Interviewer: The target is a bacterial DUF2470 domain-containing protein: MAAYERLTAMNGEEAVRLAASYLKERIPLEVVAEDDHSVTLSGGDGTVTISAHSHGMETAVSVTTDQLRTSRIDIEAQHYLNQLPYQPGDKQRR

The starting binder is an antibody Fv: VH: EVQLVESGGGLVQPGGSLRLSCAASGFTLDILFISWVRQAPGKGLEWVASILLPSGATDYADSVKGRFTISADTSKNTAYLQMNSLRAEDTAVYYCARDGPYTLKMDLWGQGTLVTVSS VL: DIQMTQSPSSLSASVGDRVTITCRASQDIYLALAWYQQKPGKAPKLLIYSASKLQSGVPSRFSGSGSGTDFTLTISSLQPEDFATYYCQQRDLFTSTFGQGTKVEIK

Backbone model:
């Protein structure tokens, strides 16, 4: 079980929908649950949930998986988060 | 019905500027990417710049970074490429393309506009 | 920086032939690869996305395969309208890299 988070200037709906599209292109996954603030994708390689919530004037994008940090799902999820619009303060958060 | 139309190409001297337009019709610019891809005469395709809407986040190829600016005006349903400090190697047909609303694939392309940078 | 290398750079084939074009990425891109067709004087047209998924409206004689670093576009029975240049594309979230292209000429 692993978790990752990144602050971004993107709105939450935008970040969640793009994460779903990004991960589906790179890993055989299907949407198994979805609402305004989150999406859960699942396949043979495991399960990932991407969620977003307001954090002041920024959006916090959170990813959780049922896999180890070295799994393909975890690697791709972290790669997605690392590409989100970056602001000067983002690198001070883990 | 659904289309992208580029305009603003032409002949310009080195060091000059041009602004290209990419007008969308049949769909709205909403939660998608618009990208510019260029093709020099007799050469392959080269990605130039992309903008994510509505946030306005952008990225650029190293060859144009600092000289080109991609932007969009969603009220006019149009994306733009401002090209400054033009060089001979920027001579190309410039295409705009979109990623579909729910996918990361360039499924719609304009017909291109020619930019010629020559003395 | 990801480099995309296509081969061959050109080929000639007859109507009915099976044609294979390859694309190699300089690093693992898993399934993040698309194939495009471009005819002279026209914009590129998407054929295949996610390495193997056929775009709507594209004839079933086109297929894509591969994952990781090595990818293949196959035309099972070449038709006269398939004379074109074919490009592979790696796509990250914002950035893209195209292969150099493969020109297919009909004999």

Where do they meet?

Designer: On a largely helical surface. I mark the antibody's heavy and light chains H: and L:, leave target residues unprefixed, and number each chain sequentially. The heavy chain covers M10, L18, P85 and their neighbours, while the light chain reaches R26 to P28, R72, and the helix around Y80 and Q83. Both touch Y22. All structures and binding effects here are predicted, not measured.

Interviewer: What happens with H:L104V and L:L93S together?

Designer: A large predicted loss. In the parent, meaning the best design so far, H:L104 in CDR-H3 rests against S21 and Y22, and L:L93 in CDR-L3 lies among Y22, Y80 and Q83. With both leucines shortened, the antibody cannot be placed reliably. Lost nonpolar contact is a plausible cause, though the two replacements cannot be separated.

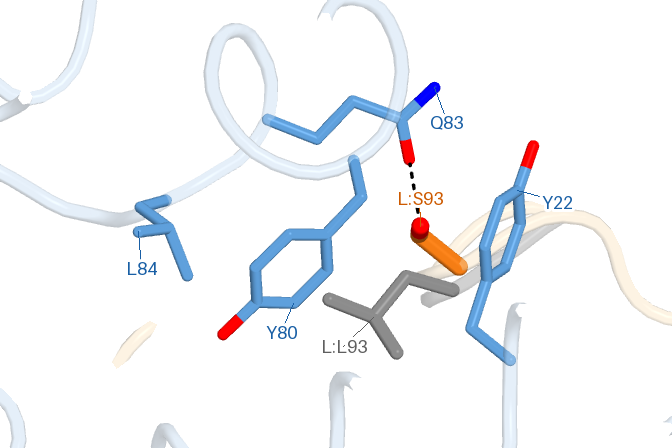
L:L93S near Y22, Y80, Q83 and L84, with the old side chain gray, the new one orange and target residues blue. These views use one predicted model apiece and draw its polar contacts as dashes; the text follows the consensus of the predictions, so the two can differ.

Interviewer: How about H:T58S with H:K105R?

Designer: That pair is favored by the calculation and becomes the parent. Neither position, in CDR-H2 and CDR-H3 respectively, touches the target consistently before or after, and H:S55 loosens against M10. The contacts don't explain the gain.

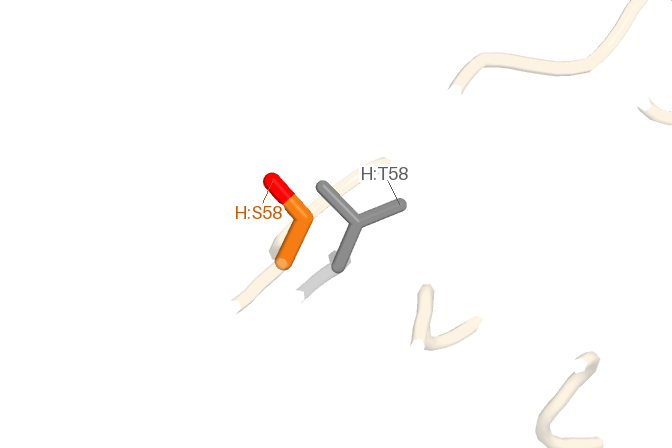
H:T58S, with no target residue close enough to draw.

Interviewer: And H:S55G with L:F94G?

Designer: This gives a predicted loss. H:S55 only grazes M10, as L:F94 does Q83, and neither glycine keeps a lasting contact. The antibody shifts, separating H:F33 from L18 and H:L52 from M10, and breaking L:D92's hydrogen bond to Q83. The original side chains may help hold their loops in shape.

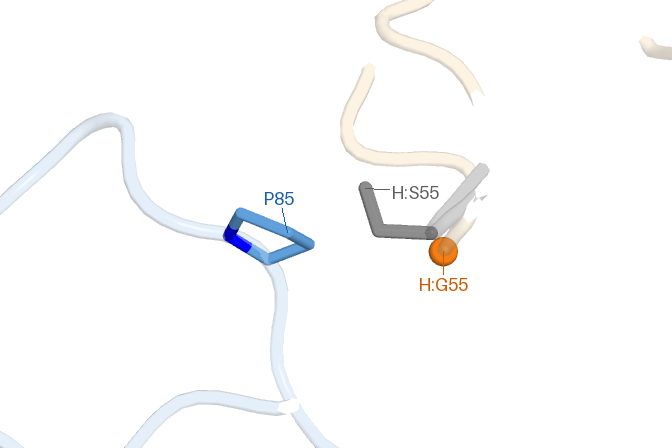
H:S55G near P85, with the parent laid onto the new pose.

Interviewer: What does L:R91Y do in CDR-L3?

Designer: It is strongly disfavored by the calculation. Tyrosine keeps the backbone hydrogen bond to R26 and adds a hydrogen bond to E25, while L:Y30 loses contact with R26. That hardly explains so large a drop. Removing a positive charge near acidic E25 may contribute.

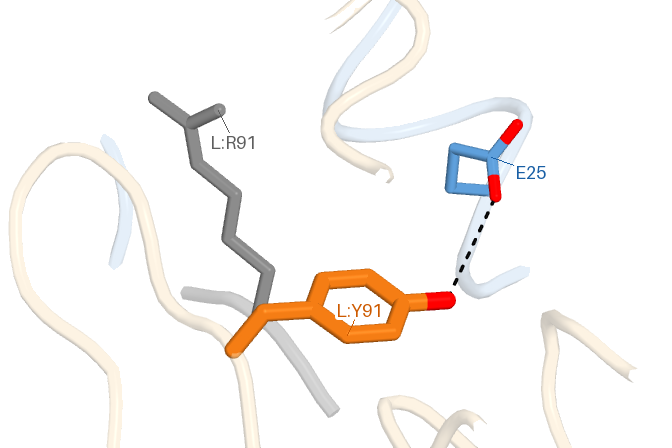
L:R91Y beside target E25.

Interviewer: What about L:L93N in the same loop?

Designer: The predicted loss is large. Leucine's contacts with Y22, Y80 and Q83 give way to a complex with no dependable arrangement. Asparagine is similar in size but polar, which suggests that this aromatic patch needs a nonpolar partner.

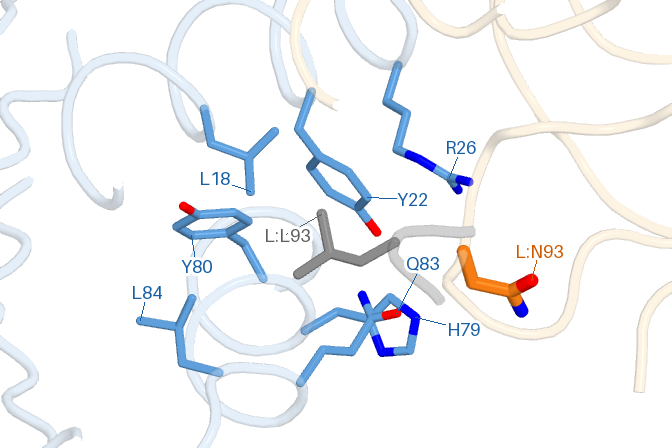
L:L93N laid onto the parent's pose, near L18, Y22, Y80 and Q83.

Interviewer: How does H:A57W with L:L93F fare?

Designer: The calculation strongly disfavors it. Tryptophan, in CDR-H2, extends alanine's P85 contact to A9, M10, Y86 and Q87. Phenylalanine keeps Y80 and Q83 but trades Y22 for M10, L18 and L84, and neighbouring L:D92 loses its hold on H79. The ring may displace CDR-L3, but either replacement could be responsible.

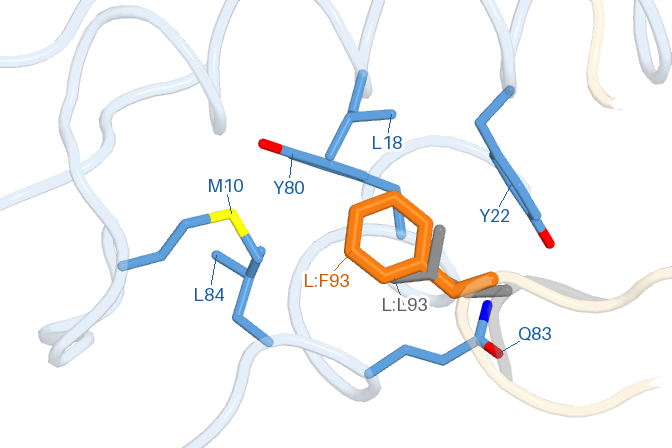
L:L93F among M10, L18, Y22, Y80, Q83 and L84.

Interviewer: And H:L29F in CDR-H1 with H:D99T in CDR-H3?

Designer: The prediction is essentially unchanged, so the parent stays. Neither position engages the target steadily in either form. L:Y30 loses its R26 contact, with no evident net cost.

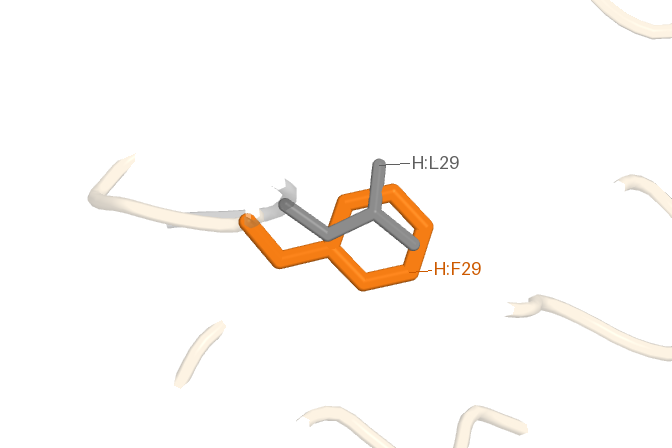
H:L29F, with the parent laid onto the new pose and no target residue near enough to draw.

Interviewer: What comes of H:A57V with H:L104T?

Designer: A large predicted loss. Valine touches P85 just as alanine does. Threonine gives up leucine's contacts with S21 and Y22 for a hydrogen bond to E25. I suspect that an exposed polar bond repays the lost packing poorly, although this variant doesn't isolate that exchange.

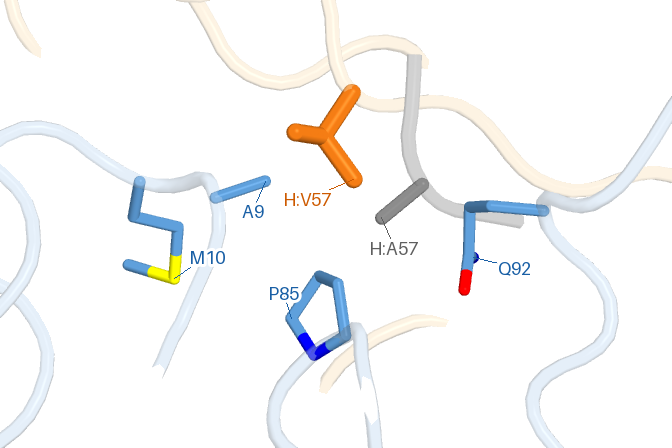
H:A57V near A9, M10, P85 and Q92.

Interviewer: Suppose H:L29F is paired with L:A32G in CDR-L1?

Designer: That brings a predicted gain, and both replacements enter the parent. H:F29 still makes no lasting target contact, and glycine, like alanine, only skims E25 and R26. Their neighbours change: H:D30 forms a salt bridge with R17, and L:L31 makes a backbone-to-backbone hydrogen bond with R26. Meanwhile R26 loses its contact with L:Y30 and its salt bridge with L:D92. The loops may settle differently, but neither replacement earns the credit alone.

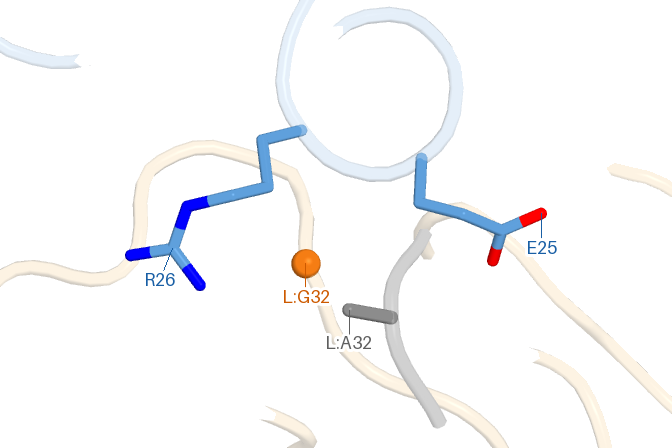
L:A32G beside E25 and R26.

Interviewer: What is the effect of L:L31T, next door?

Designer: It is disfavored by the calculation. Leucine lies against R26 and P28; threonine loses that packing, and the backbone hydrogen bond moves from R26 to E25. L:Y30 picks up nearby contacts but loses a hydrogen bond to D45, and R17 parts from H:D30 and H:I31. The longer, nonpolar leucine may seat the antibody better.

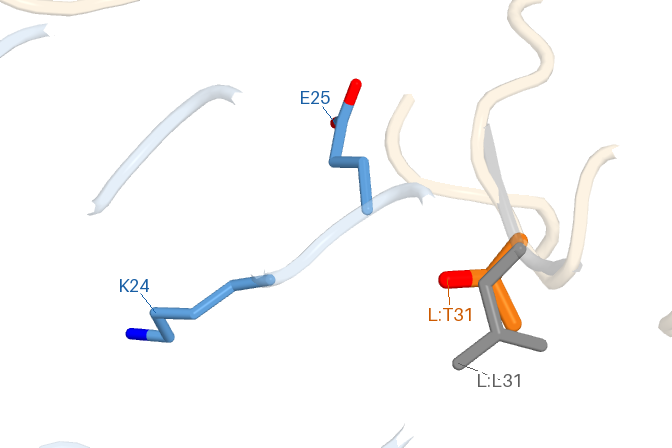
L:L31T near K24 and E25, with the parent laid onto the new pose.

Interviewer: And H:A57F on its own?

Designer: It yields a predicted gain and is carried forward. Where alanine reaches only P85, phenylalanine also meets A9, M10 and K91. Elsewhere H:I31 gains L18 and H:L104 adds a backbone hydrogen bond to E25, although CDR-H2 gives up contacts with E14. The ring probably suits the nonpolar surface offered by these target loops, including the hydrocarbon part of K91.

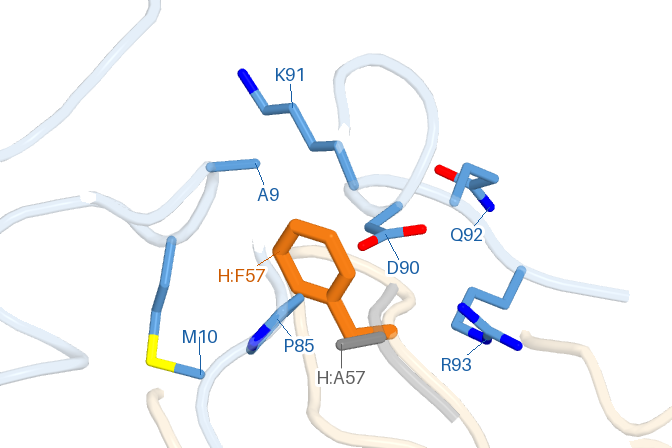
H:A57F with nearby target residues including A9, M10, P85 and K91.

Interviewer: How do H:F57M and H:R105S compare with that parent?

Designer: They are strongly disfavored by the calculation. Methionine retains A9, M10 and P85 but misses K91. In this parent H:R105 lies against E25 and forms a salt bridge with it, whereas serine offers only a hydrogen bond. H:Y102 also lets go of R17 and S21. Both reduced coverage and the missing charge pair could matter.

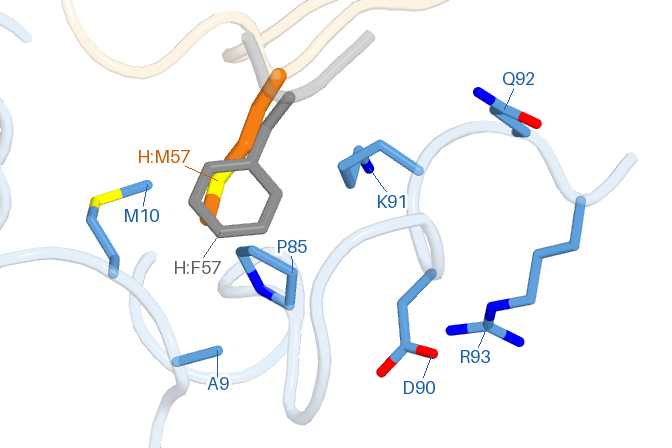
H:F57M with nearby target residues including A9, M10, P85 and K91.

Interviewer: What about H:F57D with H:S58Y?

Designer: The result is a predicted loss. Aspartate gives up the ring's contacts and puts a negative charge near E14, where repulsion is likely. H:L104 also loses its backbone bond to E25. Tyrosine, like the serine it replaces, has no stable target partner, though an indirect effect remains possible.

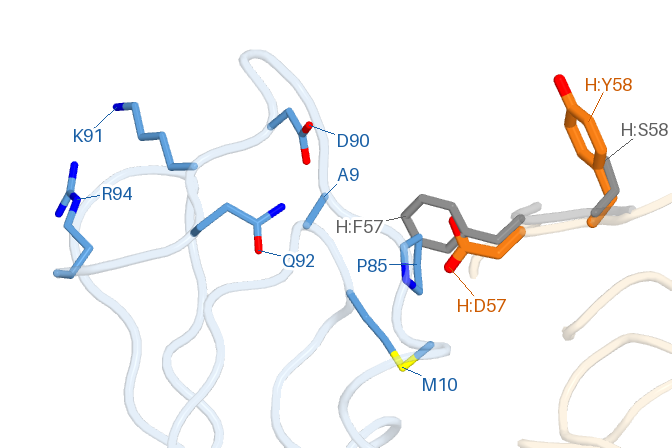
H:F57D and H:S58Y near A9, M10, P85, K91 and R94.

Interviewer: And H:L52A in CDR-H2 with H:L104S?

Designer: The calculation disfavors this variant. Alanine loses leucine's contacts with M10 and L18 and merely brushes E14. Serine keeps none of H:L104's contacts with S21, Y22 or E25. New contacts from H:P54 and H:S55 to E14, and from H:P101 to L18, apparently don't make up for the two leucines.

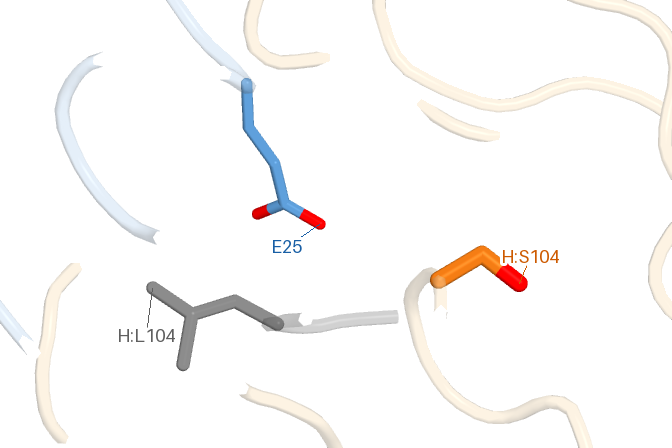
H:L104S near E25, with the parent laid onto the new pose.

Interviewer: What happens with H:R105F and L:L31T?

Designer: A predicted loss. Phenylalanine still leans on E25 but cannot form arginine's salt bridge. Threonine exchanges leucine's P28 contact for hydrogen bonds to the backbone of E25 and R26. New heavy-chain contacts with E14, K91 and R94 don't appear to compensate. Since L:L31T is also disfavored alone, the cost of losing arginine is uncertain.

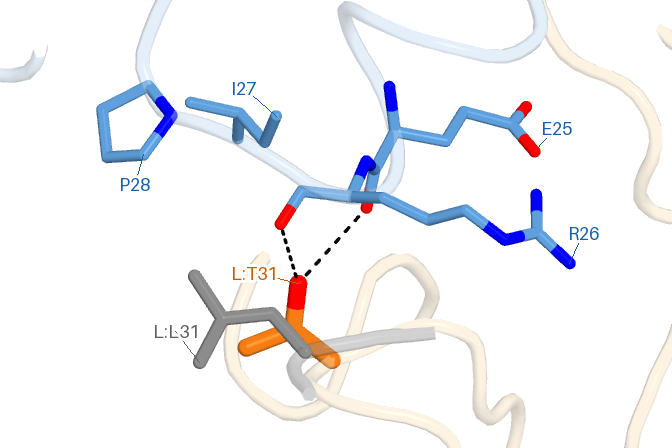
L:L31T beside E25, R26, I27 and P28.

Interviewer: Which design comes out best overall?

Designer: The one carrying H:L29F, H:A57F, H:T58S, H:K105R and L:A32G. It shows a large predicted gain over the start, and its interface is modelled with confidence.

Its sequence is: VH: EVQLVESGGGLVQPGGSLRLSCAASGFTFDILFISWVRQAPGKGLEWVASILLPSGFSDYADSVKGRFTISADTSKNTAYLQMNSLRAEDTAVYYCARDGPYTLRMDLWGQGTLVTVSS VL: DIQMTQSPSSLSASVGDRVTITCRASQDIYLGLAWYQQKPGKAPKLLIYSASKLQSGVPSRFSGSGSGTDFTLTISSLQPEDFATYYCQQRDLFTSTFGQGTKVEIK

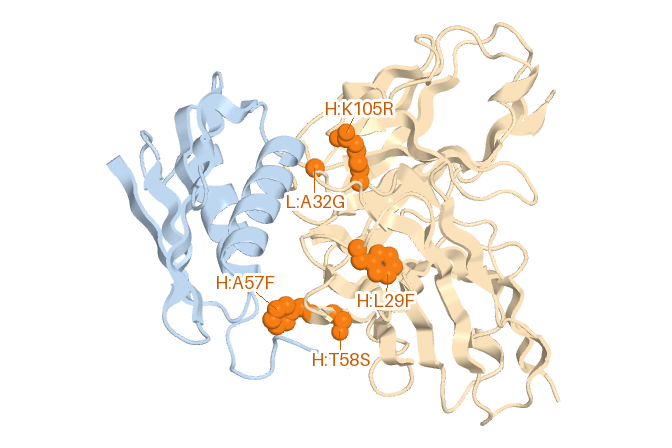
The final complex, with the target pale blue, the binder pale orange and side chains that differ from the start as orange spheres.

Interviewer: So what does this target want from a binder?

Designer: The predictions favor well-fitted nonpolar side chains. Single replacements support phenylalanine at H:57 against A9, M10, P85 and K91, leucine at L:93 against L18, Y80 and Q83, and leucine at L:31 against P28. Paired replacements suggest keeping leucine at H:104, beside S21 and Y22, and at H:52, beside M10 and L18.

Around these, the favored design matches charges, pairing H:R105 with E25, H:D30 with R17 and L:D28 with R72, though none of these pairs is tested alone. Arginine is also preferred over tyrosine at L:91, near E25. Positions with little direct contact deserve attention too, since predicted gains accompany replacements there.

The predictions argue against shortening the interface leucines or making them polar, placing an acid near E14, and putting glycines at H:55 and L:94 together. Nor do they reward bulk everywhere: tryptophan at H:57 with phenylalanine at L:93 reaches more of the target yet is strongly disfavored. Where a variant trades leucine packing for a hydrogen bond, the calculation favors keeping the leucine.